Nanobody mutants against a RusA-like resolvase

Target, a RusA-like resolvase: MTILTLDVPRPPMTANQQRSWHWRKVHQAKNLAETLVWAAAKQARIRPLTAPQTVSVVWYTPDARRRDTDALGPMLKASLDALVKSGVLVDDDSKHVTATSMAIELDRDRPRIEIHIQETP

Starting nanobody: QVQLQESGGGLVQAGGSLRLSCAASGYTSSIVLMGWYRQAPGKEREFVAAITKGGTTYYADSVKGRFTISRDNAKNTVYLQMNSLKPEDTAVYYCAADGVTEDDVDDYWGQGTQVTVSS

Backbone model:
Amino acid sequence: MTILTLDVPRPPMTANQQRSWHWRKVHQAKNLAETLVWAAAKQARIRPLTAPQTVSVVWYTPDARRRDTDALGPMLKASLDALVKSGVLVDDDSKHVTATSMAIELDRDRPRIEIHIQETP
Amino acid sequence: QVQLQESGGGLVQAGGSLRLSCAASGYTSSIVLMGWYRQAPGKEREFVAAITKGGTTYYADSVKGRFTISRDNAKNTVYLQMNSLKPEDTAVYYCAADGVTEDDVDDYWGQGTQVTVSS
Repeated sequence: MTILTLDVPRPPMTANQQRSWHWRKVHQAKNLAETLVWAAAKQARIRPLTAPQTVSVVWYTPDARRRDTDALGPMLKASLDALVKSGVLVDDDSKHVTATSMAIELDRDRPRIEIHIQETP
Repeated sequence: QVQLQESGGGLVQAGGSLRLSCAASGYTSSIVLMGWYRQAPGKEREFVAAITKGGTTYYADSVKGRFTISRDNAKNTVYLQMNSLKPEDTAVYYCAADGVTEDDVDDYWGQGTQVTVSS
């Protein structure tokens, strides 16, 4: 299992923000999210993963504010795109990425986003 | 609400070195990514290098191995060490930062500093 860590306290954009923001701001947020994942992937120096994978996004939140787990939809999409662009994944179709998940946990001491990449059993 | 100030540009011969600095002030706690872009006359602005709050770095292919980005978290300052400079590196270099808050995402830009590499 490979874990990529993004040093951000929250995703650049939630699903609700994607629906409400002007297209320029949506574009900015998508670019930032992809950049952060791409940078983490390059630093980790992961060899291309050719076997089928599962990909999970876990947001460790800085506080206990109520949040919907599907708020991570845009972050998950940006992660998949960046993993393909970085060469970690061959493609993000169902043959290469067999399942995805989103989770929210509390971590006041170290808020962050983690991308978990695990070979499909 | 973030201000960026570049310094360290100048004229240098090919093969030489320069070190650029970018100091951030204002609401710096929102900054998650800082880096450098450059723009040569008649060309589009292009990415050079960036560093995350946690120290993850990445580089454009054209500068990899020659340029090194680093940061001093205590001073909210990033540095670009530019070695083995080529005339093709001549450009205005802009510091940029990306900030994320609960309600917003924004980018911030400095005024730019000129780097000129002579043959």

The site on the target combines a helical face, from Lys25 through Leu32 to Gln43, with loops bearing Asp7 to Pro12, Trp21 and Arg65. The binder's CDR1 sits by target Leu32, CDR2 by Ala39, and the acidic CDR3 by Arg10 and Lys25. Numbering is sequential along each chain, and swaps are always in the binder. All structures and binding effects here are inferred by computation, not observed. Each mutant is compared with the parent, the best design so far.

1. Tyrosine goes in place of Asp98, a CDR3 residue resting against target Leu32. Predicted binding is about the same, and the parent stays. The ring also rests on Leu32, so extra hydrophobic surface here seems to add little.

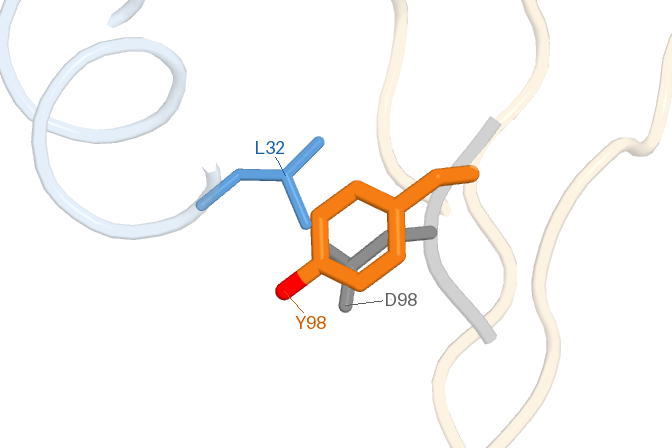
Tyrosine in place of Asp98 beside target Leu32, with the old side chain gray, the new one orange and the target blue. Here and below, any dashes link polar atoms that lie close in one sampled model; a bond that most other predictions lack is treated as absent in the text.

2. This mutant has glutamate in place of Leu33, serine in place of Asp104 and phenylalanine in place of Val105. On the target, the old residues respectively touch Leu32, form a salt bridge with Lys25, and lie against Trp21, Lys25 and Ala29. Predicted binding is far weaker. No reliable pose emerges, so contacts cannot explain the loss.

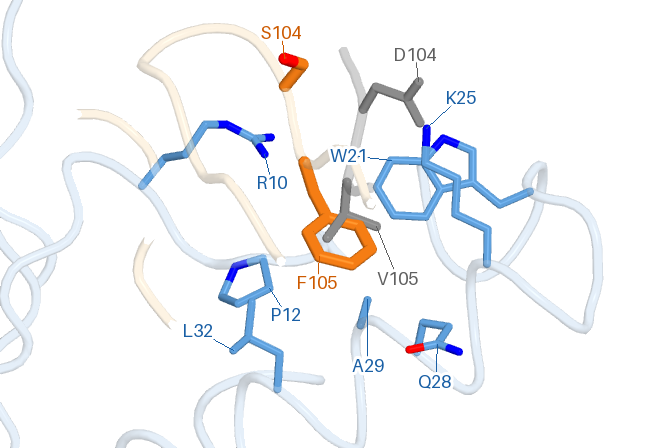
Phenylalanine in place of Val105 and serine in place of Asp104, with target Trp21, Lys25 and Ala29.

3. Glutamate in place of Asp107 lengthens a CDR3 side chain that hydrogen-bonds to target Gln28. The mutant scores level with the parent and is not kept. Glu107 only grazes Gln28, and gains and losses elsewhere may cancel.

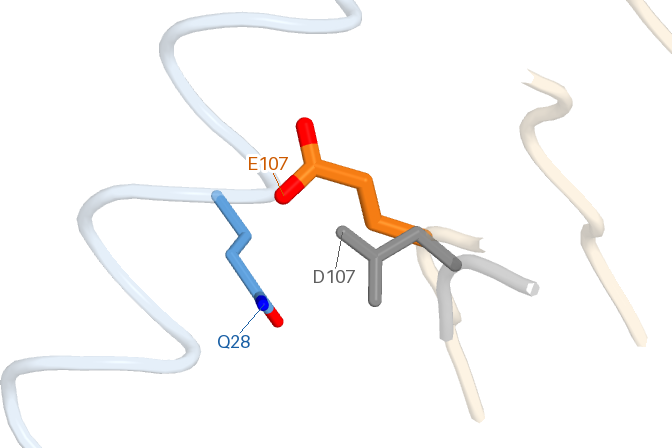
Glutamate in place of Asp107, beside target Gln28.

4. In CDR1, isoleucine goes in place of Val32, which touches target Val8 and Leu32. Predicted affinity hardly moves, so valine stays. Isoleucine meets target Val8 and Pro9, apparently trading one hydrophobic contact for another.

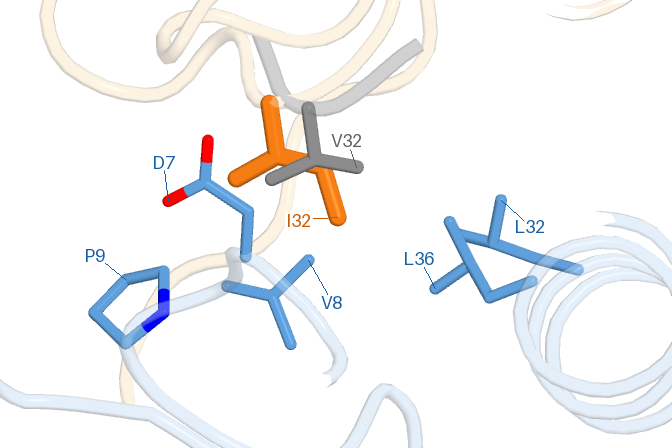
Isoleucine in place of Val32, near target Val8, Pro9 and Leu32.

5. Valine in place of Tyr58, in CDR2, accompanies glutamate in place of Asp107. The tyrosine covers target Thr35, Trp38 and Ala39, while the aspartate bonds to Gln28. Predicted binding is stronger, and this mutant becomes the parent. Val58 contacts target Trp38, Ala39 and Lys42, Glu107 leans on Gln28, and the binder's framework Phe47 reaches Trp38. Since Glu107 alone is neutral, the smaller residue at 58 probably helps, perhaps by letting its neighbours approach the helix.

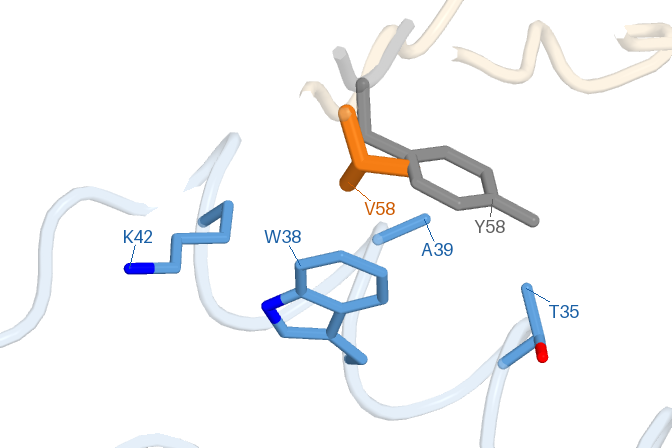
Valine in place of Tyr58, facing target Thr35, Trp38, Ala39 and Lys42.

6. Leucine goes in place of Val58, which touches target Trp38, Ala39 and Lys42. Predicted affinity rises, and the swap is carried forward. Leucine keeps Trp38 and Ala39, while binder Thr56 hydrogen-bonds to target Gln43 and binder Thr57 gains a backbone hydrogen bond with Lys42. Leucine may seat CDR2 better for these bonds.

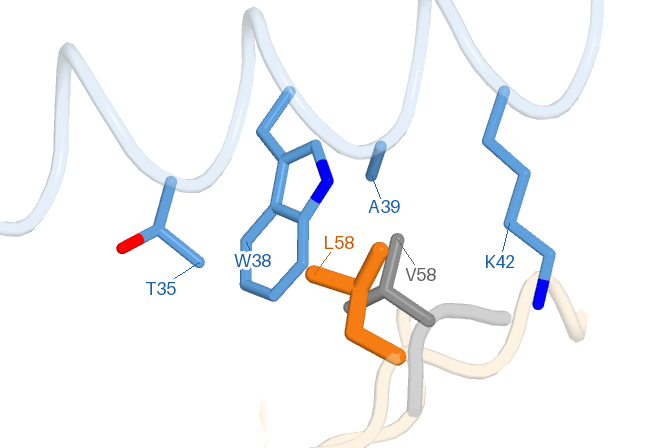
Leucine in place of Val58, facing target Trp38, Ala39 and Lys42.

7. Phenylalanine in place of Tyr59 comes with glycine in place of Asp104. The tyrosine only brushes target Trp38, whereas the aspartate pairs with Lys25. The mutant scores below the parent. Phe59 remains peripheral and Gly104 scarcely reaches the target. The lost salt bridge or a looser loop may be responsible, though neither swap is tested alone.

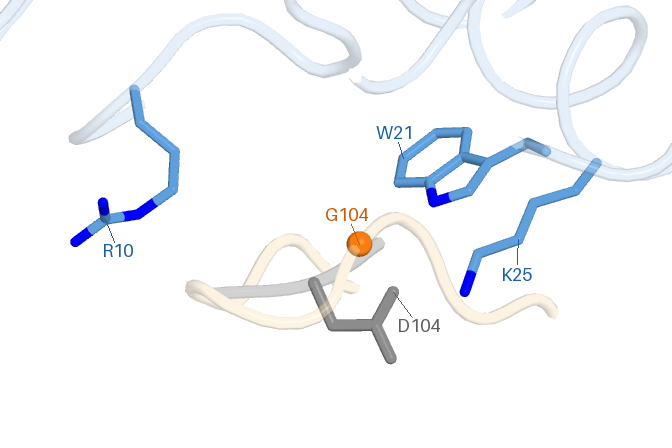
Glycine in place of Asp104, near target Trp21 and Lys25.

8. Glutamate in place of Val100 alters a CDR3 contact with target Pro9 and Arg10. Predicted affinity falls. Glu100 lies against target Val8 and Arg10 without forming a salt bridge, suggesting that its charge is poorly compensated there.

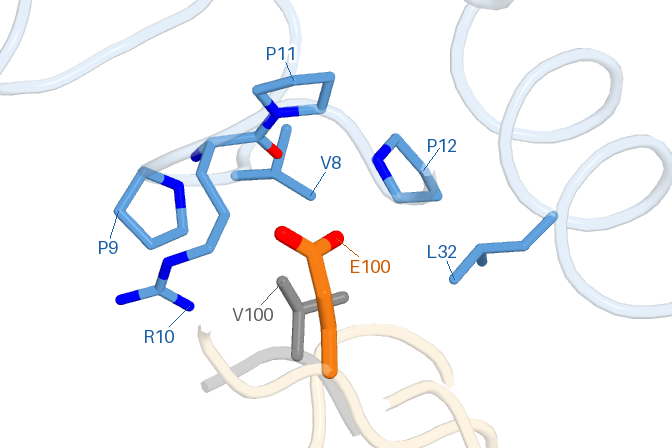
Glutamate in place of Val100, along target Val8 to Pro12.

9. Methionine stands in place of Val32, the neighbour of target Val8 and Leu32. The swap is predicted to diminish binding. Methionine reaches target Val8 and Arg10, while binder Phe47 and Thr57 lose their contacts with Trp38 and Lys42. The longer chain may nudge the binder off the helix.

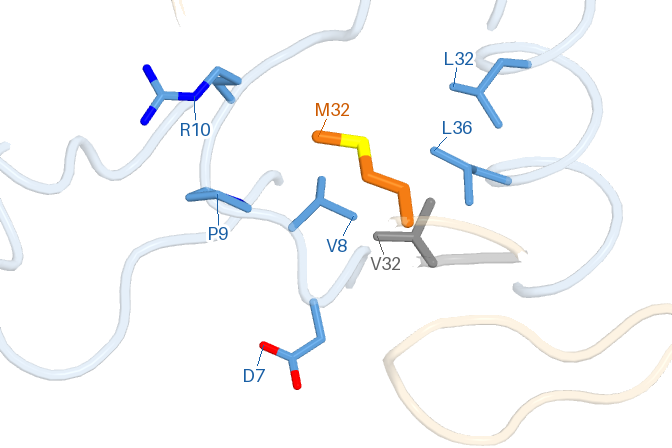
Methionine in place of Val32, near target Val8, Arg10 and Leu32.

10. Phenylalanine goes in place of Leu58, which sits on target Trp38 and Ala39. Predicted affinity is much lower. The ring lies on target Thr35 and Trp38, binder Phe47 leaves Trp38, and the hydrogen bonds from binder Thr56 and Thr57 disappear. An aromatic ring seems too bulky for the parent's arrangement.

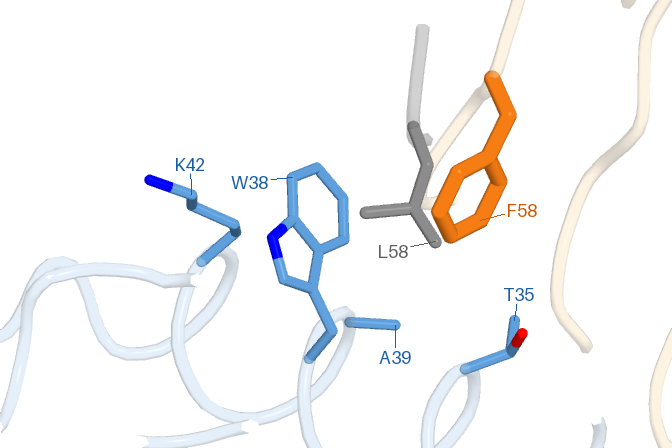
Phenylalanine in place of Leu58, facing target Thr35, Trp38 and Ala39.

11. Isoleucine in place of Val32 joins asparagine in place of Asp103. The valine touches target Val8 and Leu32, and the aspartate forms a salt bridge with Arg65. Predicted binding is weaker. Ile32 adds target Leu36, while Asn103 exchanges the bridge for a backbone hydrogen bond with Gln17. Isoleucine alone is neutral in an earlier parent, so the lost charge is the likelier cause.

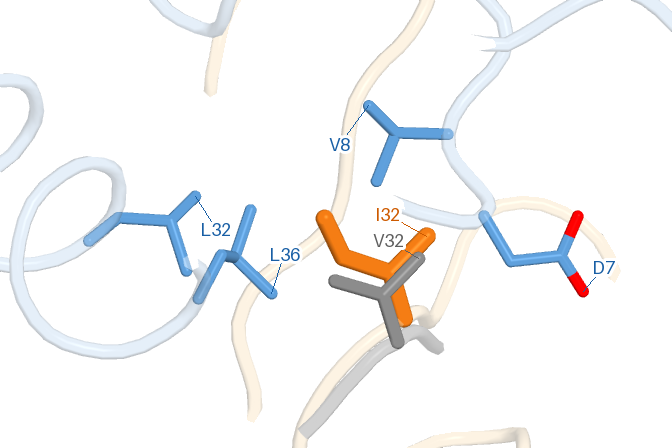
Isoleucine in place of Val32, near target Val8, Leu32 and Leu36.

12. This mutant carries arginine in place of Lys53, serine in place of Gly99 and tyrosine in place of Thr101. Lys53, in CDR2, skims target Asp7, Gly99 has no steady partner, and Thr101 grazes target Arg10. The combination is predicted to boost binding and becomes the parent. Arg53 forms a salt bridge with Asp7 and hydrogen-bonds to its backbone, while the other two add no contact. Arginine's broad, multi-donor tip is the plausible cause, but no mutant isolates it.

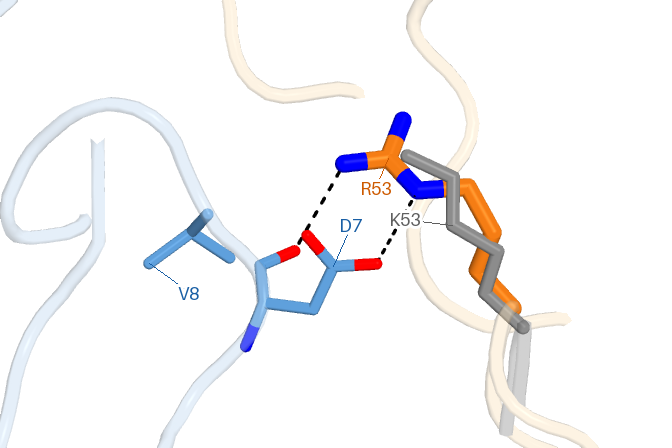
Arginine in place of Lys53, beside target Asp7 and Val8.

13. The swaps are glutamate in place of Arg53, asparagine in place of Asp103 and tyrosine in place of Val105. On the target, the first old residue holds Asp7, the second Gln17 and Arg65, and the third Trp21 and Lys25. The mutant scores far below the parent. Its pose is too uncertain to read, though repulsion from Asp7, a lost salt bridge and added bulk could each contribute.

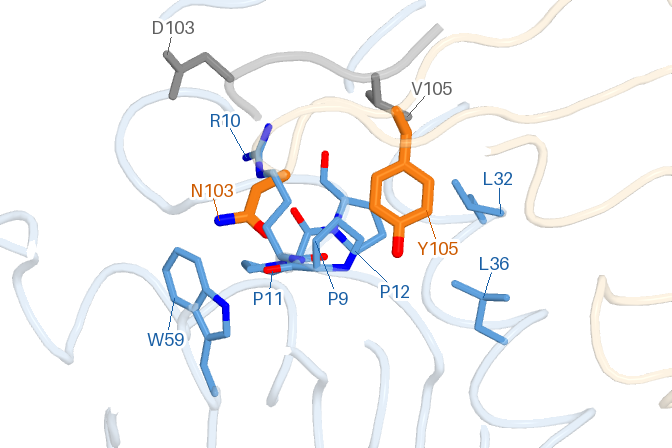
Tyrosine in place of Val105 and asparagine in place of Asp103, laid onto the parent's pose, with target Pro9 to Pro12 and Leu32.

14. Phenylalanine in place of Leu58 is combined with tyrosine in place of Asp98 and arginine in place of Glu107. Leu58 touches target Trp38 and Ala39, Asp98 touches Leu32, and Glu107 bonds to Gln28. Predicted affinity falls sharply. The new residues keep those partners, but binder Phe47 loses Trp38, and binder Thr57 and Val105 lose backbone hydrogen bonds. The resemblance to mutant 10 suggests that Phe58 accounts for much of the drop.

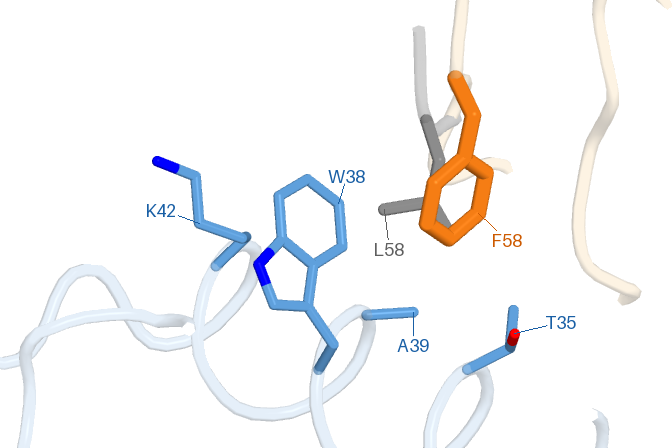
Phenylalanine in place of Leu58, with target Thr35, Trp38, Ala39 and Lys42.

15. Tryptophan goes in place of Asp104, the salt-bridge partner of target Lys25. Predicted affinity is lower. The indole lies against target Trp21 and Lys25, and binder Glu107 loses its hydrogen bond to Gln28. Hydrophobic contact apparently cannot substitute for the aspartate.

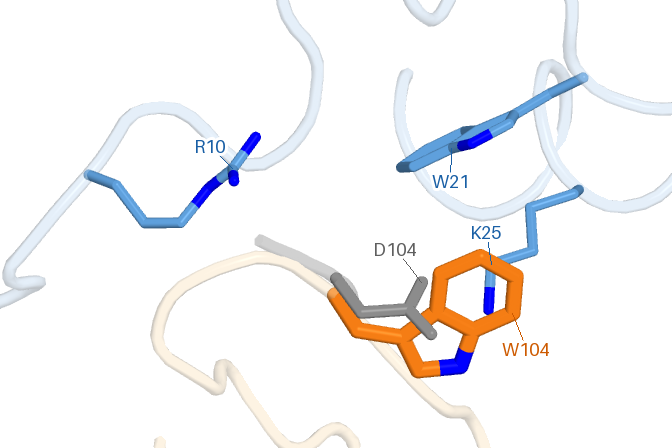
Tryptophan in place of Asp104, near target Trp21 and Lys25.

16. Valine in place of Leu58 is paired with asparagine in place of Asp98. The leucine touches target Trp38 and Ala39, and the aspartate touches Leu32. Predicted binding is essentially unchanged, and the parent stays. Both new residues preserve those contacts. Leucine's advantage in mutant 6 may depend on the surrounding sequence, or Asn98 may offset its loss.

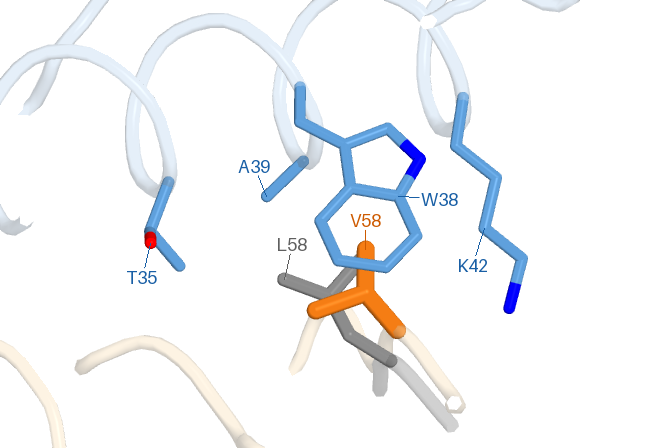
Valine in place of Leu58, facing target Trp38 and Ala39.

17. Isoleucine goes in place of Val100, which touches target Pro9 and Arg10, and leucine in place of Val105, which meets target Trp21 and Lys25. The mutant scores about even with the parent and is not kept. Ile100 adds target Val8, Pro12 and Leu32, and Leu105 adds Ala29. Binder Glu102 and Asp104 lose their salt bridges to Arg65 and Lys25, which may cancel the extra packing.

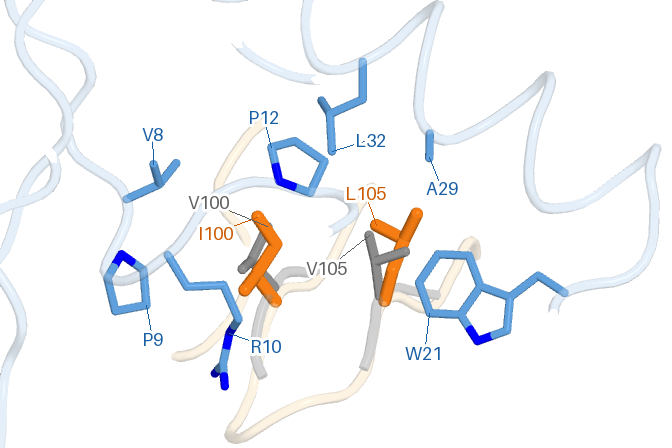
Isoleucine in place of Val100 and leucine in place of Val105, with target Pro9, Arg10, Trp21 and Ala29.

The best design overall is mutant 12: QVQLQESGGGLVQAGGSLRLSCAASGYTSSIVLMGWYRQAPGKEREFVAAITRGGTTLYADSVKGRFTISRDNAKNTVYLQMNSLKPEDTAVYYCAADSVYEDDVDEYWGQGTQVTVSS

It carries Arg53, Leu58, Ser99, Tyr101 and Glu107. Its predicted binding is far stronger than the starting nanobody's, and its interface is modelled with confidence.

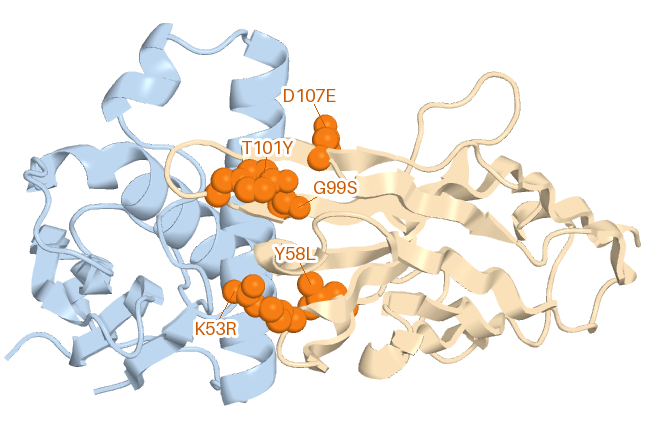
The final complex, with the target pale blue, the binder pale orange and side chains that differ from the start as orange spheres.

Along the target helix, the predictions favor an aliphatic side chain at binder position 58, leucine or possibly valine, against target Trp38 and Ala39. Leucine appears to leave room for binder Phe47 to touch Trp38 and for binder Thr56 and Thr57 to form hydrogen bonds. Compact hydrophobic residues suit binder positions 32, 33, 100 and 105, which together cover target Val8, Pro9, Trp21 and Leu32. Modest enlargement at 32, or at 100 and 105 together, brings no predicted gain.

Around these contacts, the predictions favor complementary charges: binder Arg53 for target Asp7, binder Asp103 for target Arg65, and binder Asp104 for target Lys25. The evidence at 53 and 103 comes only from combined swaps. Binder position 98 appears tolerant, and 107 accepts either acid. The predictions argue against an aromatic ring at binder position 58, methionine at 32, glutamate at 100, and giving up the aspartates at 103 and 104.